Designing a minibinder against a Nitrospirota nucleotidyltransferase domain

The target is a nucleotidyltransferase domain-containing protein from a Nitrospirota bacterium, and the sequence here may be just one domain of it. The site spans a helix, a charged loop and the strand that follows.

Target sequence: MYDKILSMKERILKVFEDFPEVLFAYLFGSVSEGISGPLSDLDIAIYMKPYSGERYIKLHTALCRILRRSDIDLLVLNRTRNLILIEEIFRKGQLIYDKEPGFRIEYEVKMIHRAIDFRTQRKAVMGI

Starting binder, 78 residues: SIEEKIKKIEEVLKEFIEDAKLYAKDFVKRIKELIEAIKEGKNPEENLEKIKLHTLSFILLIEIDFEDFVEEVKEILQ

The two are predicted to dock like this:
Amino acid sequence: MYDKILSMKERILKVFEDFPEVLFAYLFGSVSEGISGPLSDLDIAIYMKPYSGERYIKLHTALCRILRRSDIDLLVLNRTRNLILIEEIFRKGQLIYDKEPGFRIEYEVKMIHRAIDFRTQRKAVMGI
Amino acid sequence: SIEEKIKKIEEVLKEFIEDAKLYAKDFVKRIKELIEAIKEGKNPEENLEKIKLHTLSFILLIEIDFEDFVEEVKEILQ
């Protein structure tokens, strides 16, 4: 099978074969803007353990090569502090890869609870 | 023949240059978007980190494509 006929999802998953530290991943980007007309920016969220800056750069580069574009955003869920974005990814994103379903579900629940707590604390501070 | 080898090298060079142009265009566009977000006060520390990571990845991307080009030329010249 020629790589150029693989779907975008299949190409991304082929890269993950060389990166065992990626435990699960989502496509997002359409979460905040929807999909219309020309393609939106491509956003990929991953859980990466162990994390290494060197491995992150190699992964991002491999994704750019197989997708033939260099405008890909690669978010590491377990290194960002943006709880609201993480919750949106879990709610509206497309799960495309999952090596650890039990852990992923526990992680999603934990992070959703943290996001709820964050909103509750923010509302109390702002007096709304 | 030498002429056949030259044609093959020209073809491989053209592919490398066109890919490099594509990647550079995407990279510049993304960097400009991130700079604009920072100027608007949107997550400046996070977006500065994204600029660093995109830059390091772009350098590696071009390096890998160049290495592939060199290897293809070596094969043609064998």
């Amino acid at each position: 099978m020629y790589d150029k006929i693989l779907s975008m999802k299949e190409r991304i998953l082929k890269v993950f074969e060389d990166f065992p530290e990626v435990l699960f991943a989502y496509l997002f980007g359409s979460v905040s803007e929807g999909i219309s007309g020309p393609l939106s920016d491509l956003d990929i969220a991953i859980y990466m353990k162990p994390y290494s800056g060197e491995r992150y750069i190699k992964l991002h580069t491999a994704l750019c090569r197989i997708l033939r574009r260099s405008d890909i955003d690669l978010l590491v869920l377990n290194r960002t502090r943006n709880l609201i974005l993480i919750e949106e990814i879990f709610r509206k994103g497309q799960l495309i890869y999952d090596k650890e379903p039990g852990f992923r579900i526990e992680y999603e629940v934990k992070m959703i609870h943290r996001a709820i707590d964050f909103r509750t604390q923010r509302k109390a501070v702002m007096g709304i | 023949s030498i002429e056949e080898k030259i044609k093959k090298i020209e073809e491989v060079l053209k592919e490398f240059i066109e890919d490099a142009k594509l990647y550079a265009k995407d990279f510049v566009k993304r960097i400009k978007e991130l700079i604009e977000a920072i100027k608007e006060g949107k997550n400046p520390e996070e977006n500065l980190e994204k600029i660093k990571l995109h830059t390091l990845s772009f350098i590696l991307l071009i390096e890998i494509d160049f290495e592939d080009f060199v290897e293809e030329v070596k094969e043609i010249l064998q």

The binder's first helix lies along the target loop from R68 to D71, while its second meets the target helix from Y56 to R65. Every structure and binding effect described here comes from computation, with nothing measured. Each variant is built on the parent, the best design so far, and compared with it. Swaps are always in the binder, and the target's residues are identified as such.

Q: Y23 rests on target R68, R69 and S70, L56 touches target I57, and S57 hydrogen-bonds to target H60 and T61. What do Y23E, L56E and S57T do together?

A: They are predicted to impair binding severely, and no reliable pose emerges. Putting charges at two packing positions is a plausible cause, though no single swap can be blamed.

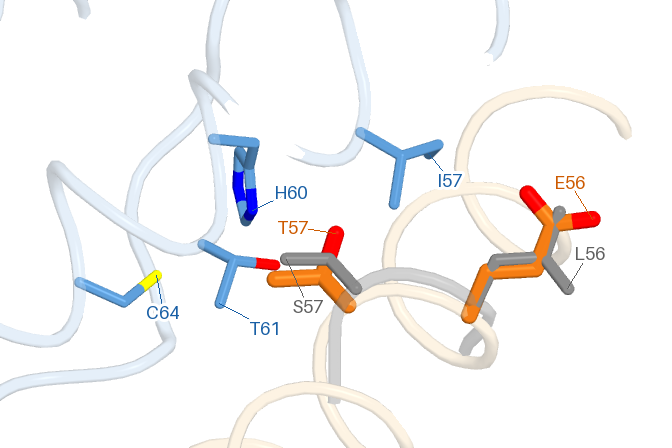
S57T and L56E laid onto the parent's pose near target I57, H60, T61 and C64, with old side chains gray, new ones orange and target residues blue. Throughout, dashed lines are the polar contacts of just the one model drawn; some don't hold up in repeat predictions, and the text doesn't count them.

Q: I64, on the second helix, lies against target R65. How does I64Y fare?

A: It comes out ahead in the prediction and becomes the parent. Y64 touches target T61 as well as R65, probably because the ring covers more of the helix. Elsewhere, K29 gains a salt bridge to target D71, and D65 loses its bridge to target R65.

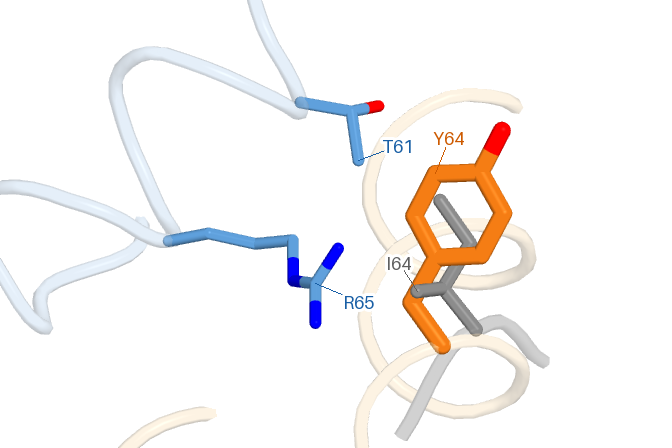
I64Y beside target T61 and R65.

Q: Y23 covers the target loop, R30 forms a salt bridge with target D73, and Y64 sits on target T61 and R65. What follows from Y23L, R30K and Y64L?

A: The modelled interaction gets much weaker. K30 keeps the salt bridge, but L23 only grazes target S70 and L64 retains just target R65. Losing both rings may leave too little surface in contact.

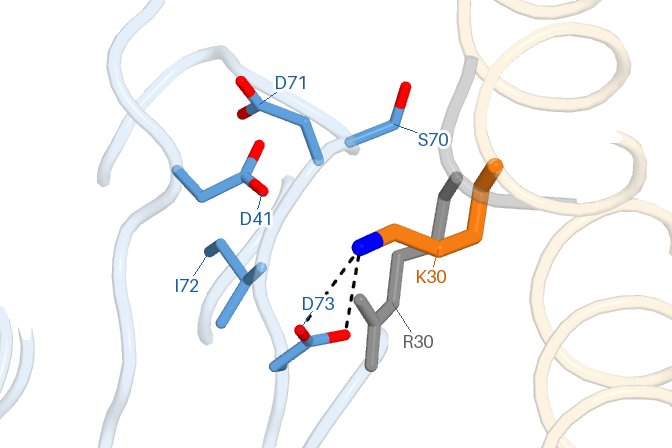
R30K with target D41, S70, D71 and D73.

Q: On the second helix, L60 touches target T61 and D68 pairs with target R65. What about L60G with D68E?

A: The calculation strongly disfavors the pair. G60 hardly reaches target T61, and E68 finds no lasting partner despite keeping the charge. Glycine also tends to destabilize helices, so either swap could contribute.

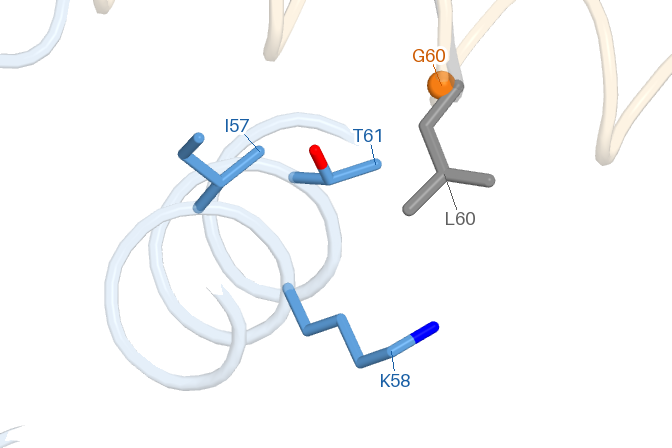
L60G near target I57, K58 and T61.

Q: Y23 lies on the target loop, D26 hydrogen-bonds to the backbone of target S70 close to D71, and L61 meets target C64 and R65. How do Y23L, D26E and L61F perform?

A: This variant is predicted to bind far more weakly. The pose shifts, L23 loses steady contact and E26 only brushes target S70, although F61 adds target T61. The bulkier ring may displace the binder while its hold on the loop loosens.

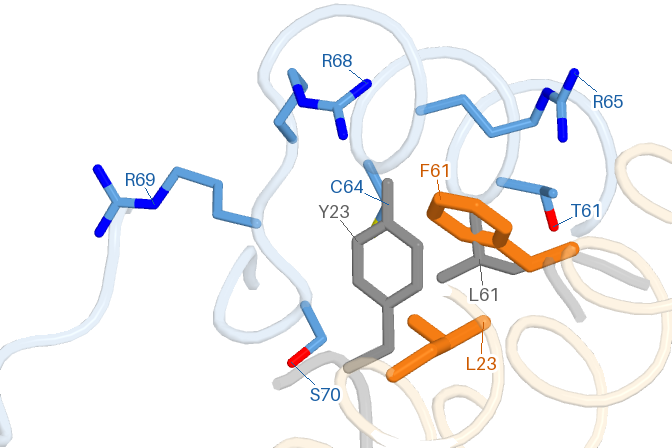
L61F and Y23L with target T61, C64, R65, R68, R69 and S70.

Q: D26 sits near the like charge of target D71, L56 touches target I57, and Y64 contacts target T61 and R65. What is the effect of D26S, L56M and Y64L?

A: Predicted binding is about unchanged, and the parent stays. S26 hydrogen-bonds to both the backbone and side chain of target S70, M56 stays on target I57, and L64 loses target T61. Relief of charge repulsion may offset the lost packing. In this combination, at least, position 64 can do without a ring.

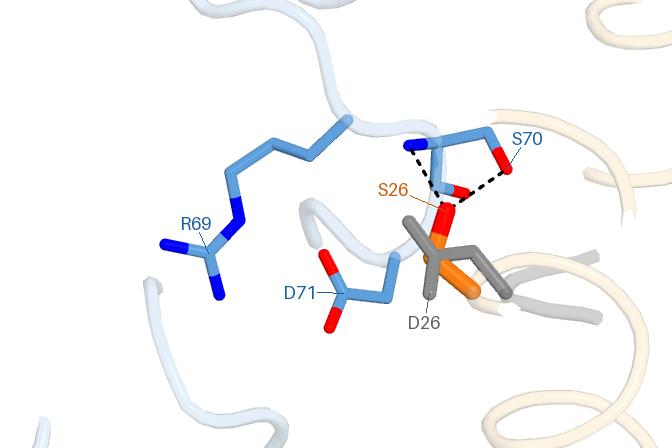
D26S beside target R69, S70 and D71.

Q: E46, on the second helix, hydrogen-bonds to target T80, and L60 rests on target T61. Where do E46L and L60V leave the design?

A: It comes out behind in the prediction. L46 cannot make that hydrogen bond and loses steady contact, while V60 touches target I57 and T61. The missing polar contact may matter, as may valine's poorer fit in helices.

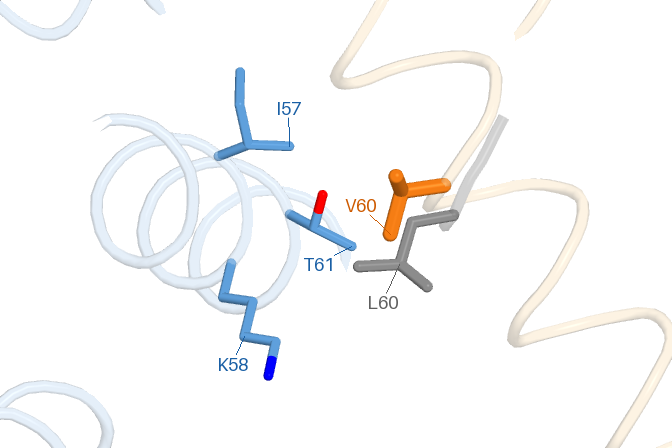
L60V near target I57, K58 and T61.

Q: Y64 leans on target T61 and the positively charged R65. How does Y64D compare?

A: The swap is predicted to impair binding greatly. D64 touches target R65 without forming a salt bridge, and the contact with target T61 disappears. Since tyrosine, isoleucine and leucine can all serve here, the position seems to need a sizeable uncharged side chain.

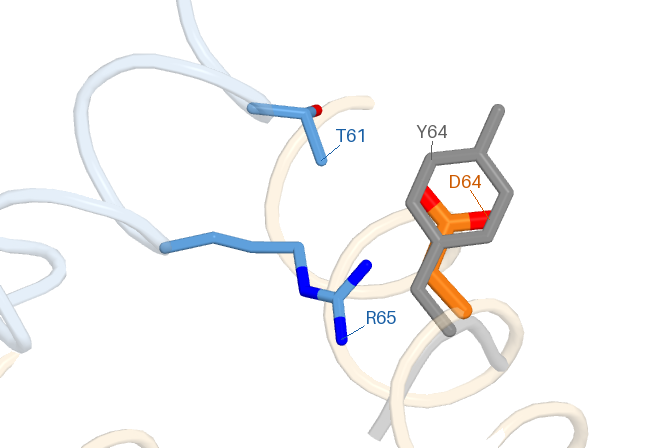
Y64D beside target T61 and R65.

Q: Y23 lies across target R68 to S70, K29 pairs with target D71, and L60 touches target T61. What happens with Y23F, K29E and L60Y?

A: The variant falls far behind in the prediction and yields no trustworthy pose. E29 would put a negative charge near target D71, but the lost hydroxyl at 23 or the added bulk at 60 could also be responsible.

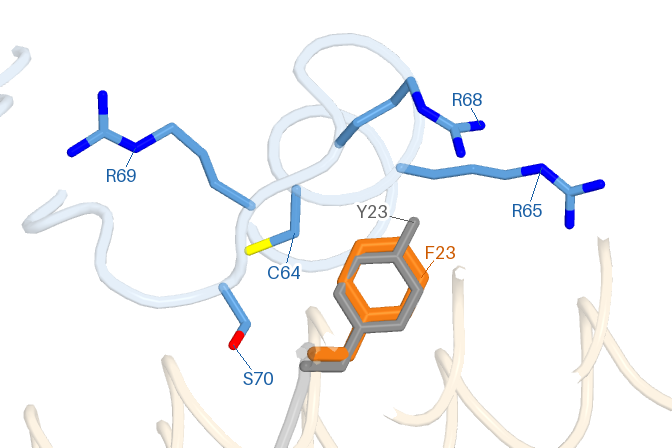
Y23F with target C64, R65, R68, R69 and S70.

Q: F27, on the first helix, hydrogen-bonds through its backbone to target S70. What does F27Y do?

A: The modelled interaction gets weaker. Y27 keeps that bond, and its hydroxyl finds no target partner. Nearby, K29 loses its salt bridge to target D71, but the contacts offer no clear explanation.

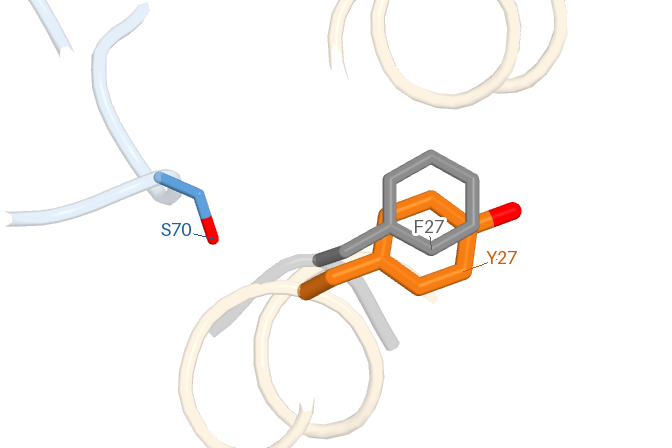
F27Y next to target S70.

Q: Y23 rests on the target loop, while K29 and D68 form salt bridges with target D71 and R65, respectively. How do Y23W, K29E and D68E fare?

A: They are heavily disfavored by the calculation, which cannot place the binder with confidence. Both K29E and D68E have appeared in other poorly ranked variants, but neither has been tested alone, so the cause stays open.

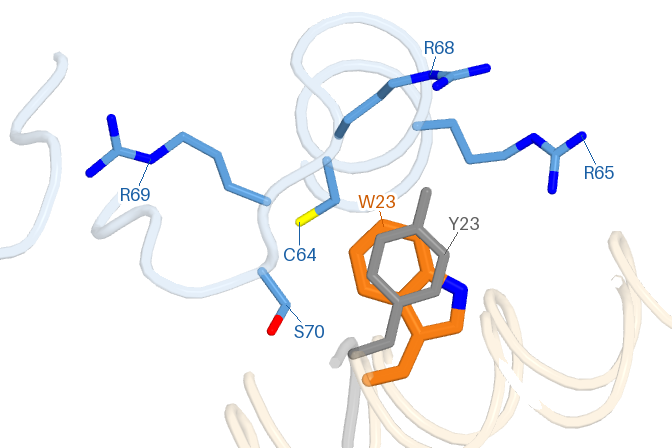
Y23W with target C64, R65, R68, R69 and S70.

Q: D26 bonds to the backbone of target S70 beside the acidic D71, and D65 has no lasting target contact. What comes of D26Q with D65N?

A: The variant is predicted to bind more tightly and becomes the parent. Q26 keeps the backbone bond, adds one to the side chain of target S70 and reaches target R69. N65 still has no steady partner, and K29 lets go of target D71. A neutral amide plausibly preserves hydrogen bonding without repulsion, although the two swaps are not separated.

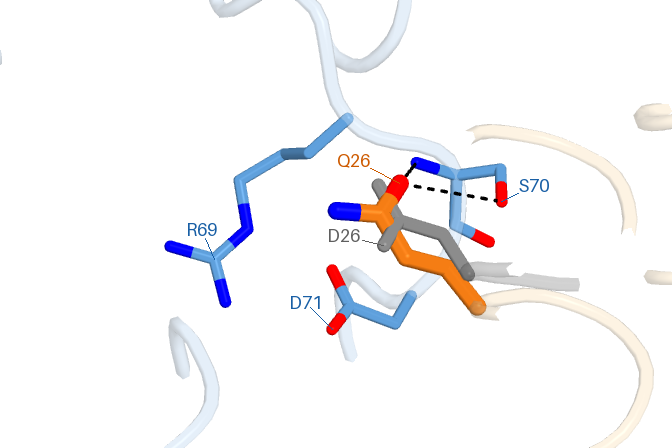
D26Q beside target R69, S70 and D71.

Q: R30 touches target D71 and forms a salt bridge with target D73. What does R30K do on its own?

A: It comes out roughly level in the prediction, so the parent is kept. K30 touches target D71 but no longer pairs with D73, suggesting that this salt bridge contributes little.

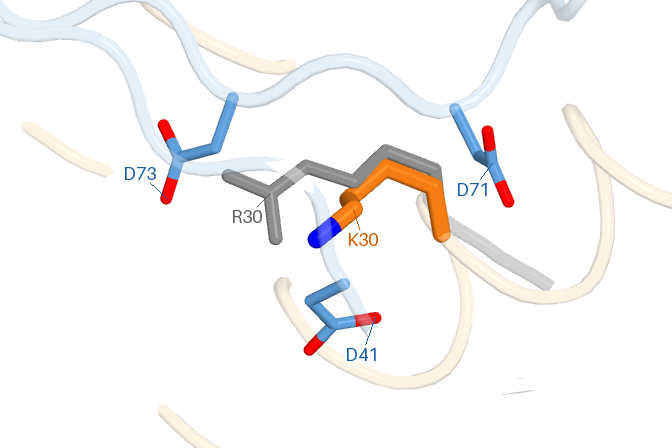
R30K near target D41, D71 and D73.

Q: Y23 spans target R68, R69 and S70, with its backbone bonded to S70. How does Y23L fare alone?

A: It is predicted to impair binding. L23 keeps target R69, S70 and the backbone bond, but loses R68. Tyrosine's reach and shape probably suit this loop, and the swap may account for part of the earlier losses in variants carrying it.

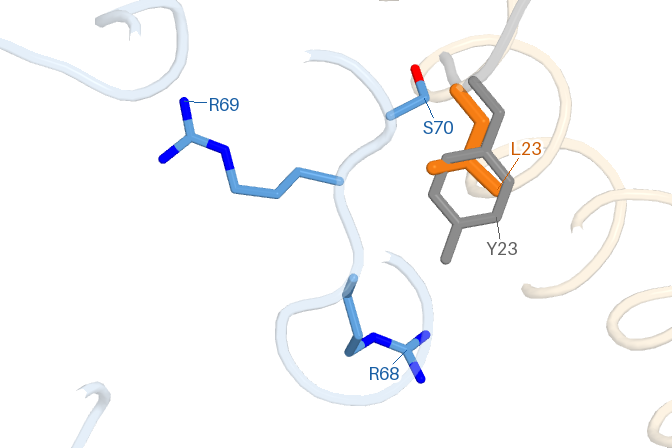
Y23L with target R68, R69 and S70.

Q: On the second helix, K50 pairs with target D73, and L61 nestles against target C64, R65 and S70. What about K50W with L61Y?

A: The modelled interaction becomes much weaker. W50 gives up the salt bridge, lies on target D73, L74 and L75, and hydrogen-bonds to the L74 backbone. Y61 loses target S70, while Y23 and Q26 lose some of their loop contacts. The larger side chains may pry the binder away from the loop.

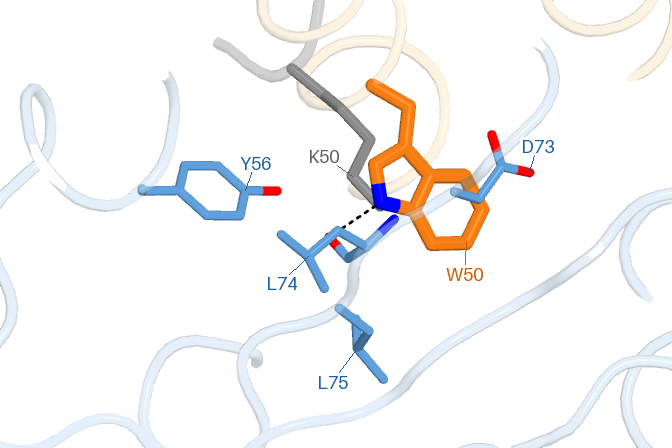
K50W with target Y56, D73, L74 and L75.

Q: F27 bonds through its backbone to target S70, and L53 rests on target Y56 and I57. What is the result of F27Q and L53W?

A: This pair is predicted to bind much more weakly. Q27 scarcely meets target S70, while W53 adds target G53 to its contacts. Phenylalanine may help hold the binder's helices in position, or tryptophan may be too large here.

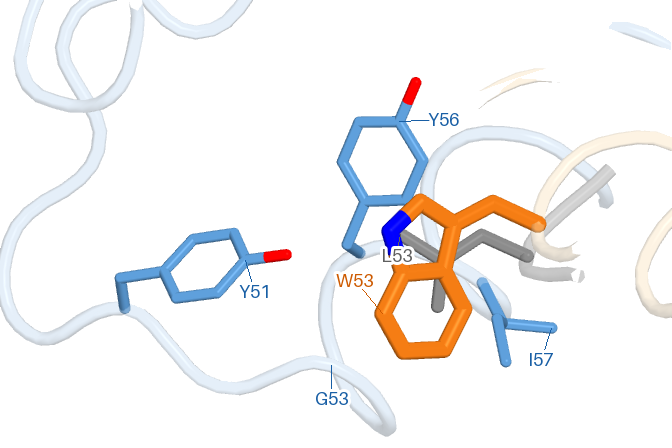
L53W near target Y51, G53, Y56 and I57.

Q: K29 now has no steady partner, R30 contacts target D71 and D73, and L56 touches target I57. How do K29H, R30Q and L56I perform?

A: They are favored by the calculation and are carried forward. Q30 trades the salt bridge for hydrogen bonds to the backbone of target D71 and I72. H29 only skims target D41, and I56 stays on target I57. The new bonds are a plausible source of the gain, though no variant isolates R30Q.

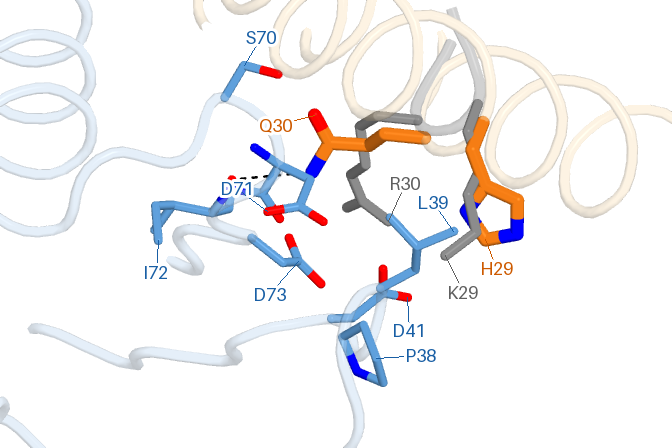
R30Q and K29H with target D41, S70, D71, I72 and D73.

That variant is the best overall. It carries D26Q, K29H, R30Q, L56I, I64Y and D65N, has a confidently modelled interface, and is predicted to bind far more tightly than the starting design.

Final binder: SIEEKIKKIEEVLKEFIEDAKLYAKQFVHQIKELIEAIKEGKNPEENLEKIKLHTISFILLIEYNFEDFVEEVKEILQ

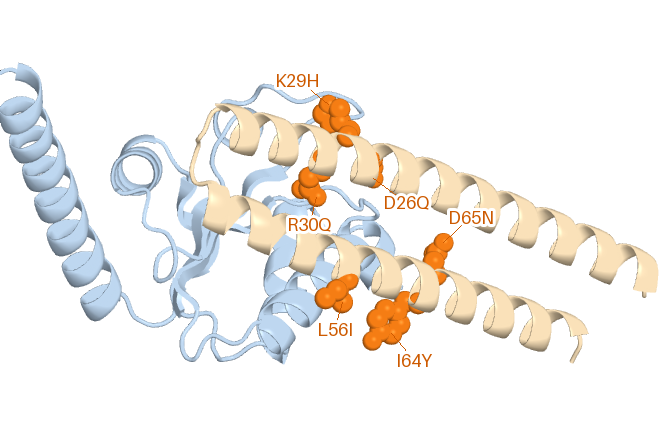
The whole final complex, with the target pale blue, the binder pale orange and side chains that differ from the start as orange spheres.

What does this target want? Along its loop, the predictions favor tyrosine at binder position 23 to cover target R68 to S70, phenylalanine at 27, and neutral hydrogen-bonding side chains at 26 and 30 to engage target S70 to I72. The support for those glutamines comes from combined swaps.

Against the target helix, the predictions favor a large uncharged residue at 64, with tyrosine the best tried. The best design also keeps medium-sized hydrophobic residues at 53, 56 and 61, and a small polar S57 bonded to target H60 and T61. Around these, D19, K50 and D68 pair with target R68, D73 and R65, and E46 bonds to target T80, though none of them is tested alone.

The clearest things to avoid, by the calculation, are aspartate at 64, leucine at 23 and tyrosine at 27. Combined swaps also caution against acidic residues facing target D71, aromatic rings at 50, 53 or 61, and replacing L60.